Mutations in a nanobody against a DUF3310 protein

The target is a DUF3310 domain-containing protein from Hyphomicrobiales, possibly a single domain of it.

Target sequence: MSNLRRDLMFQVFLHVNRELTDFQRAMLKKIVGPDATPETIRDAVVRIGQQIKLLSDAGWKPNREPGDQVLKPNHYDRLPMEPTYFLVESGGYHWCIENAFKYLCRFPWKNGIEDLGKSSRNLLMYQAYVAGDPSWSR

Starting nanobody, numbered sequentially along the chain: EVQLVESGGGLVQAGESLRLSCAASGSLSGVLYMGWYRQPPGKQREGVAAIMRDGAELYAESVKGRFAISKANAKNTVYLQMNSLRPEDTAVYYCKVRTYSARYWGQGTQVTVSS

Computed backbone of the complex, before any changes:
């Protein structure tokens, strides 16, 4: 019930953004999908950690554009429906979930494993928040 | 620009069907999807169904198997067939068109399902 507002928009997001990998789709479903729970978010943390190790062991690097092309790539989008746009249109997510979502979406084309680490850190902050830990934002 | 006009709403009993229509006027270039949203009494607007540019049909879980979205491209019209209606389907139903640059909303049509 709490996710009915977002259900269709998330399906649209996944459908339009064809370049999202199976890993990205699986993690995004665990954190913002209609069946997302604190338990699926905890599992996402575990799986992101496994992916970080796999990619690090393989020497994997993100495919980012070199230099500082100050280009607002409205017409040059790998994700035609931007993650920020989805989050604003859907609304109602905790700030940590929003950050984790954005980092998961961009890691193959920006900061790679560093973005995965930032995504996991935000999910851990969220878990502390829902557990009532007063130091969750630290 | 684009104007959207919904029709087909009304009062029906639970278990009955309704068919909503949304006629779009103007140039529909760059469409990502067309679809239906609804706002139940006292609640926030929620997505119901969308038909994507590539023809894929997407549904909210609560309406899968009961509602069917379709599009008549030559008529710039999108339809929502609503079967097995329930009191919780009561809402103002809005047509939406999303393009790369803009969103267009209809004015809404009331659907009321009595028990």
């Amino acid at each position: 019930m709490s996710n009915l507002r977002r259900d269709l928009m998330f399906q649209v997001f996944l459908h339009v953004n064809r370049e999202l990998t199976d890993f990205q789709r699986a993690m995004l479903k665990k954190i913002v999908g209609p069946d997302a729970t604190p338990e699926t978010i905890r599992d996402a943390v575990v799986r992101i950690g496994q992916q970080i190790k796999l990619l690090s062991d393989a020497g994997w690097k993100p495919n980012r554009e070199p230099g500082d092309q100050v280009l607002k790539p409205n017409h040059y989008d790998r994700l035609p429906m931007e993650p920020t746009y989805f989050l604003v249109e859907s609304g109602g997510y905790h700030w940590c979930i929003e950050n984790a979502f954005k980092y998961l979406c961009r890691f193959p084309w920006k900061n790679g494993i560093e973005d995965l680490g930032k995504s996991s850190r935000n999910l851990l902050m969220y878990q502390a928040y829902v557990a009532g830990d007063p130091s969750w934002s630290r | 620009e684009v104007q959207l006009v919904e029709s087909g709403g009304g009062l029906v009993q639970a278990g009955e069907s309704l068919r909503l229509s949304c006629a779009a006027s103007g140039s529909l270039s760059g469409v990502l999807y067309m679809g239906w949203y609804r706002q139940p009494p006292g609640k926030q607007r929620e997505g119901v169904a969308a038909i994507m540019r590539d023809g894929a049909e997407l549904y909210a879980e609560s309406v899968k198997g009961r509602f069917a979205i379709s599009k008549a491209n030559a008529k710039n019209t999108v339809y929502l067939q609503m079967n097995s209606l329930r009191p919780e389907d009561t809402a103002v139903y809005y047509c939406k068109v999303r393009t790369y640059s803009a969103r267009y909303w209809g004015q809404g049509t009331q659907v009321t399902v009595s028990s």

All structures and binding outcomes here are computed predictions, and none has been measured.

Trial 1 makes p.Ala50Pro in the binder's CDR2, and predicted binding is greatly reduced. Ala50 rests against Leu8 in a target helix, whereas the proline variant cannot be placed reliably on the target. Proline lacks a backbone NH and restricts the chain, so it may distort this part of the binder.

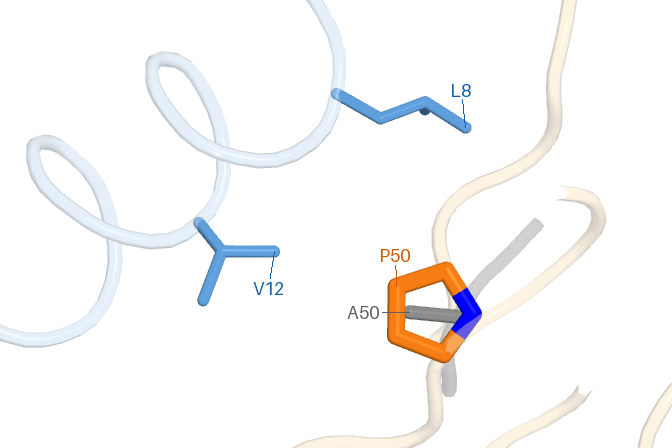
Close-up of p.Ala50Pro with target Leu8 and Val12, showing the old side chain in gray, the new one in orange and the target's residues in blue. Only one of the repeated predictions is pictured each time, with dashes for its possible hydrogen bonds; some don't hold up in repeat predictions, and the text doesn't count them.

Trial 2 tries p.Ala50Tyr, which is predicted to weaken binding. The modelled complex again becomes uncertain. The space that alanine's methyl group fills beside target Leu8 may be too small for an aromatic ring.

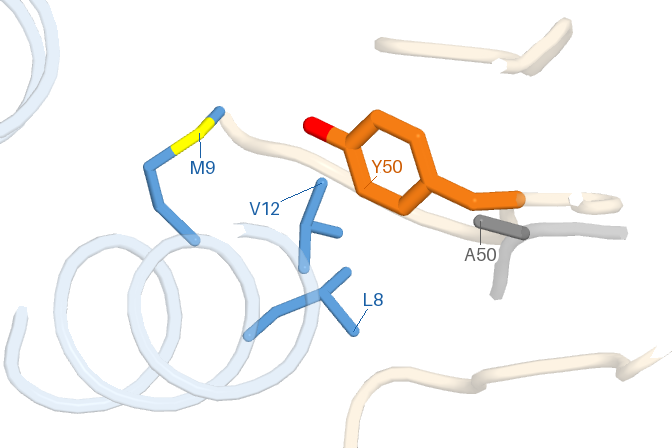
Close-up of p.Ala50Tyr with target Leu8, Met9 and Val12.

Trial 3, p.Ala56Ser in CDR2, gives a design that is less likely to bind, by the model. Ala56 only grazes target His15, and the serine variant has no dependable binding geometry. So faint a contact does not explain the loss, and the starting design remains the current lead.

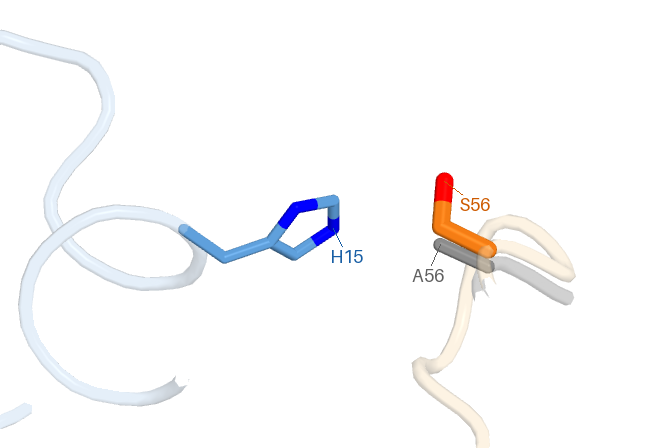
Close-up of p.Ala56Ser with target His15.

Trial 4 makes p.Arg98Lys in CDR3, and predicted binding is improved. Arg98 lies against target Tyr85 and hydrogen-bonds to it. Lys98 keeps the packing, while the hydrogen bond to Tyr85 now comes from binder Lys96. Binder Tyr33 also reaches target Met81, and binder Arg103 loses its packing against Tyr85. The slimmer lysine may let its neighbors settle better around the ring. This variant becomes the current lead.

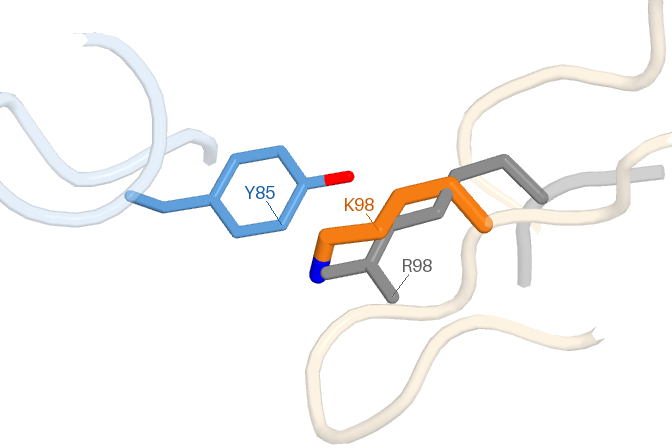
Close-up of p.Arg98Lys with target Tyr85.

In trial 5, p.Tyr100Arg in CDR3 is predicted to strengthen binding. Tyr100 sits against Pro80 in a target loop. Arg100 preserves that contact and adds a hydrogen bond to the backbone of target Tyr76. Arginine probably suits the spot because its long stem can lie along the proline while its tip donates to a carbonyl. The mutation joins Lys98 in the current lead.

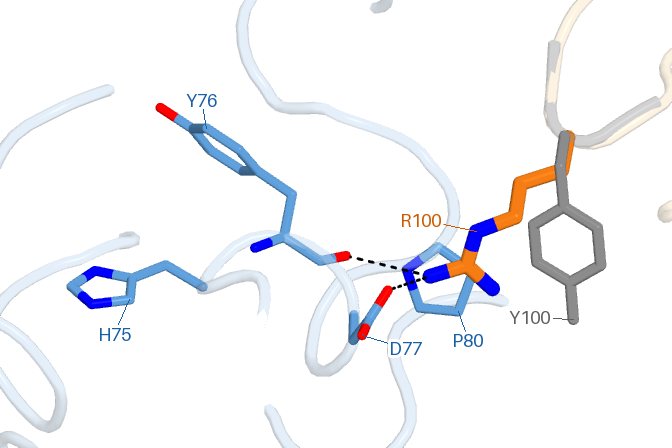
Close-up of p.Tyr100Arg with target His75, Tyr76, Asp77 and Pro80.

Trial 6, p.Tyr33Phe in CDR1, is computed to be unfavorable. Both rings contact target Val12, and binder Leu32 even gains a contact with target Met81. The missing hydroxyl has no hydrogen bond to the target in the current lead, so the contacts leave this result unexplained.

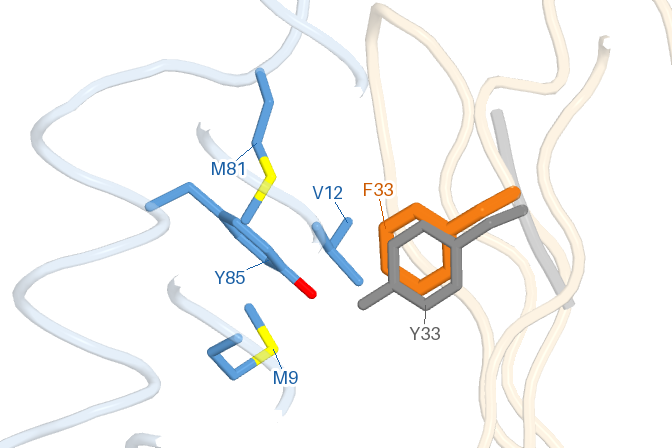
Close-up of p.Tyr33Phe with target Met9, Val12, Met81 and Tyr85.

Trial 7 introduces p.Asp54Arg in CDR2, and the design is far less likely to bind, by the model. Asp54 forms a hydrogen bond with target His15 and a salt bridge with target Arg18. With arginine, no convincing complex emerges. The reversal removes the carboxylate and would bring a positive charge toward Arg18, which plausibly accounts for the loss.

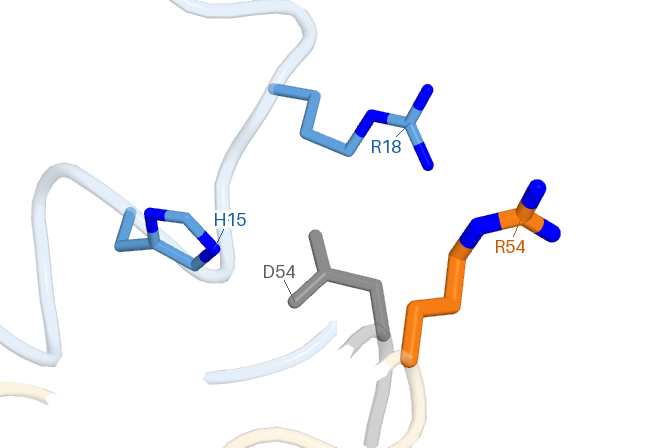
Close-up of p.Asp54Arg with target His15 and Arg18.

With p.Met52Leu in CDR2, trial 8, predicted binding is reduced. Met52 covers target Val12 and His15, whereas Leu52 trades Val12 for Val16. Binder Leu32 picks up target Met81, but the backbone hydrogen bond between binder Glu61 and target Asp7 disappears. Branched leucine may fit the helix less well than flexible methionine, shifting the binder along it.

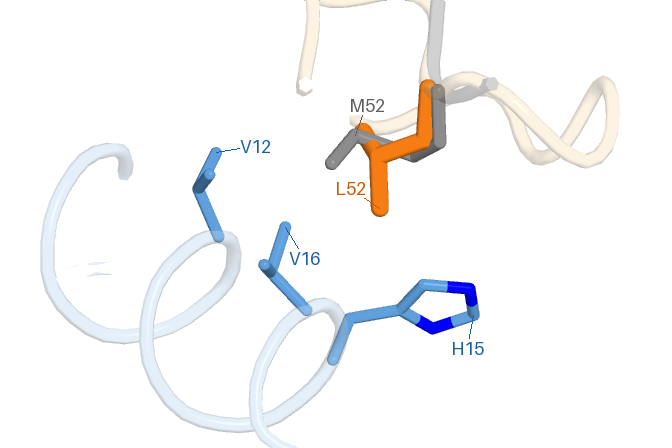
Close-up of p.Met52Leu with target Val12, His15 and Val16.

Trial 9 combines p.Tyr33Asn in CDR1 with p.Leu58Ile in CDR2, and the pair is predicted to weaken binding sharply. In the current lead, Tyr33 touches target Val12, and Leu58 lies across target Gln11, Val12 and His15. The double variant finds no trustworthy position. Asparagine removes a large ring and isoleucine moves a branch closer to the backbone, so either could spoil the fit around Val12, but their effects cannot be separated.

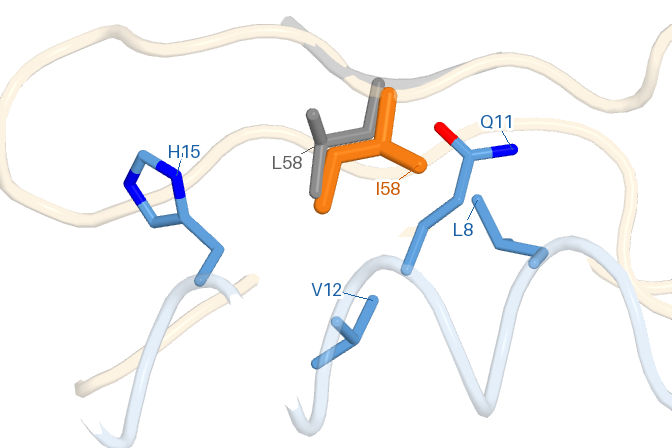
Close-up of p.Leu58Ile, with the variant laid onto the earlier design's pose, beside target Leu8, Gln11, Val12 and His15.

Trial 10 makes p.Ala50Ser, which is computed to be strongly unfavorable. Alanine's close contact with target Leu8 gives way to glancing contacts with Leu8 and Val12, and binder Glu61 loses its backbone hydrogen bond to target Asp7. A hydroxyl is probably poorly accommodated among these hydrocarbon side chains. Together with the proline and tyrosine results, this suggests that position 50 needs a small, nonpolar residue with an ordinary backbone.

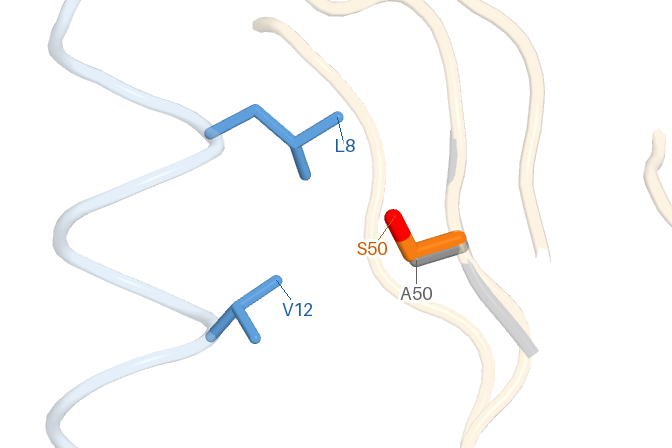
Close-up of p.Ala50Ser with target Leu8 and Val12.

In trial 11, p.Leu58His leaves predicted binding much reduced. His58 still lies against target Gln11 and His15 and adds a hydrogen bond to Gln11, while binder Tyr33 gains one to target Tyr85. However, leucine's contact with target Val12 is gone. The new hydrogen bonds apparently cannot replace a well-shaped hydrophobic contact on this helix.

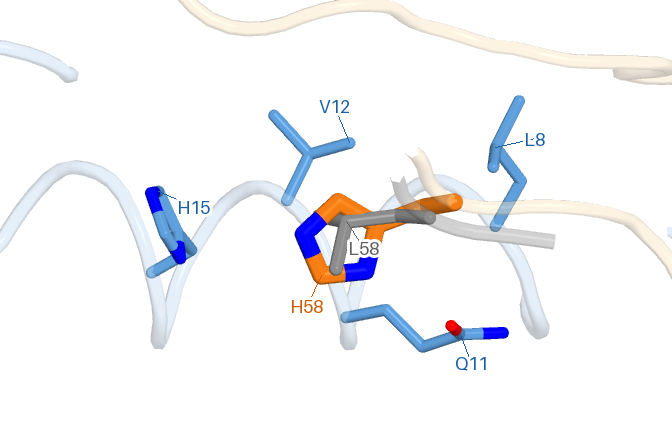
Close-up of p.Leu58His with target Leu8, Gln11, Val12 and His15.

Trial 12, p.Leu32Arg in CDR1, makes the design much less likely to bind, by the model. Leu32 nestles against target Val16 and Pro80, and the arginine variant cannot be docked with any certainty. A long, charged side chain is probably costly to bury against these nonpolar residues.

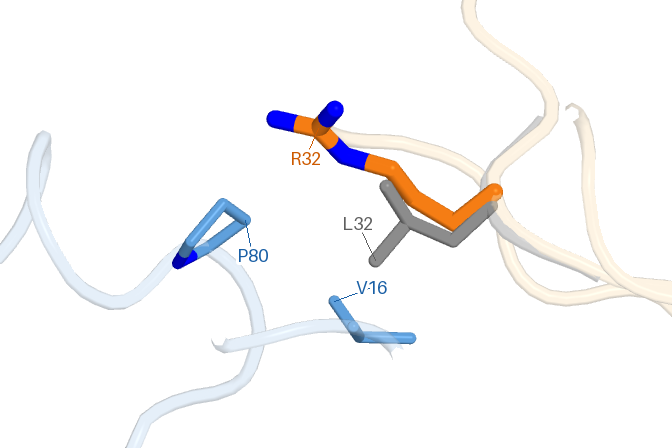
Close-up of p.Leu32Arg, with the variant laid onto the earlier design's pose, beside target Val16 and Pro80.

Trial 13 makes p.Asp54Ser and is predicted to weaken binding greatly. Ser54 only brushes target His15 and Arg18, with neither the hydrogen bond nor the salt bridge of aspartate. Since neutral serine and positive arginine both fare badly, losing the carboxylate appears to be costly even without any repulsion.

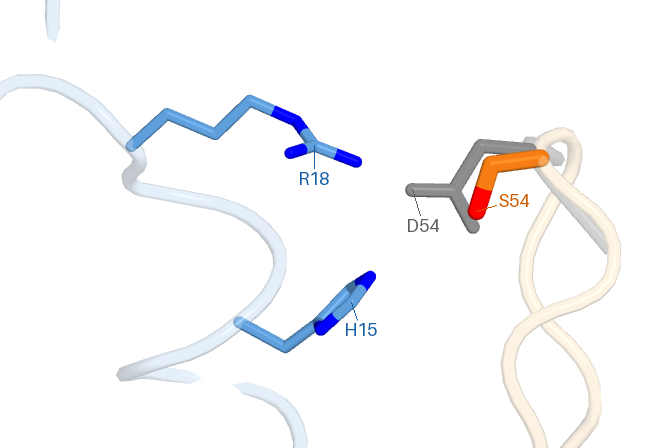
Close-up of p.Asp54Ser with target His15 and Arg18.

Trial 14, p.Lys96Met in CDR3, is computed to be unfavorable. Lys96 hydrogen-bonds to target Tyr85, whereas Met96 makes no lasting contact with the target. Methionine has a similar shape but no amino group to donate, which suggests that the polar tip matters here. The current lead still carries only p.Arg98Lys and p.Tyr100Arg.

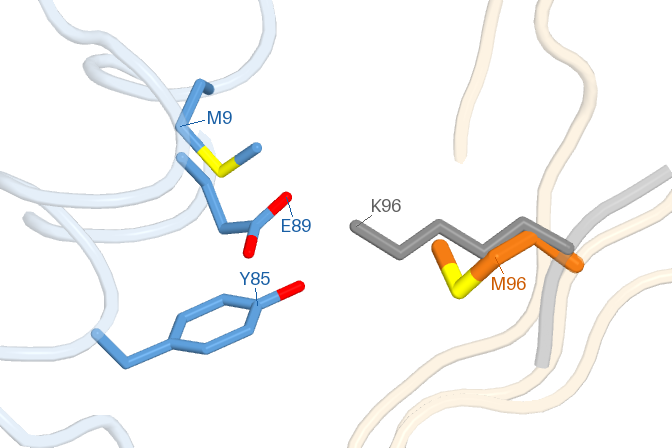
Close-up of p.Lys96Met with target Met9, Tyr85 and Glu89.

Trial 15 pairs p.Leu32Met in CDR1 with p.Arg103Asp in CDR3, and predicted binding is improved. Met32 keeps leucine's contacts with target Val16 and Pro80 and extends to Met81, as suits a longer nonpolar side chain. In the current lead, Arg103 lies against target Tyr85 and Glu89 and forms a salt bridge with Glu89. Asp103 stays against Tyr85 and hydrogen-bonds to it, but gives up the salt bridge and puts a negative charge near Glu89. Neither mutation is tested alone, so either could be responsible for the gain. Both are carried forward.

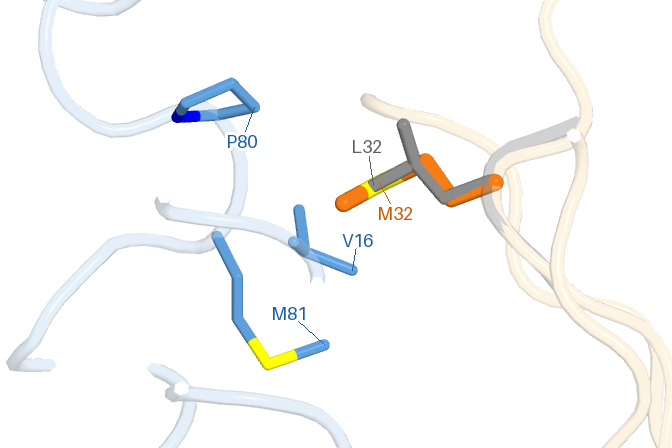
Close-up of p.Leu32Met with target Val16, Pro80 and Met81.

The best design overall carries p.Leu32Met, p.Arg98Lys, p.Tyr100Arg and p.Arg103Asp. Its predicted binding is greatly improved over the start, although confidence in the modelled interface is only moderate. In this complex, binder Arg100 forms a salt bridge with target Asp77, and binder framework residue Tyr37 contacts target Met9.

Final sequence: EVQLVESGGGLVQAGESLRLSCAASGSLSGVMYMGWYRQPPGKQREGVAAIMRDGAELYAESVKGRFAISKANAKNTVYLQMNSLRPEDTAVYYCKVKTRSADYWGQGTQVTVSS

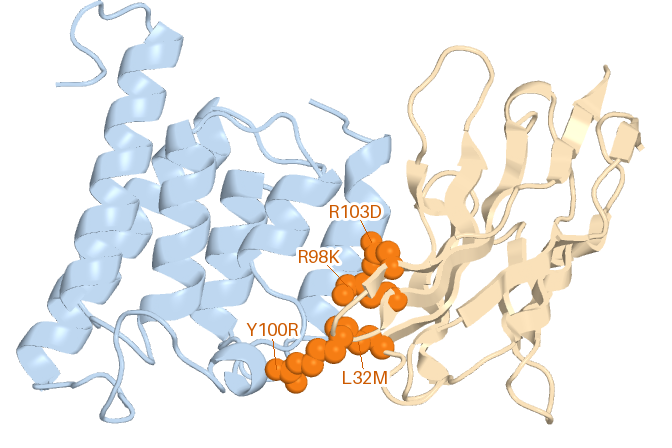
The whole final complex, with the target in pale blue, the binder in pale orange and the side chains that differ from the start as orange spheres.

Against this target, the predictions favor closely fitted, largely nonpolar side chains along the helix bearing Leu8, Val12 and His15. On the binder, that means small Ala50, flexible Met52, Leu58 and the ring of Tyr33, hydroxyl included. Backbone hydrogen bonds link binder Tyr59 and Glu61 to target Gln11 and Asp7. Binder position 54 needs a carboxylate facing target His15 and Arg18, and position 32 suits leucine or methionine against target Val16 and Pro80.

In CDR3, the predictions favor lysines at 96 and 98 around target Tyr85, and arginine at 100 reaching the target's Tyr76 and Asp77. Asp103 is supported only in combination with Met32, and its closeness to target Glu89 remains a possible liability. The changes they disfavor are proline, bulk or polarity at binder position 50, arginine at 32, leucine at 52, serine at 56, loss of the charge at 54 or 96, and giving up hydrophobic contact with target Val12 for extra hydrogen bonds.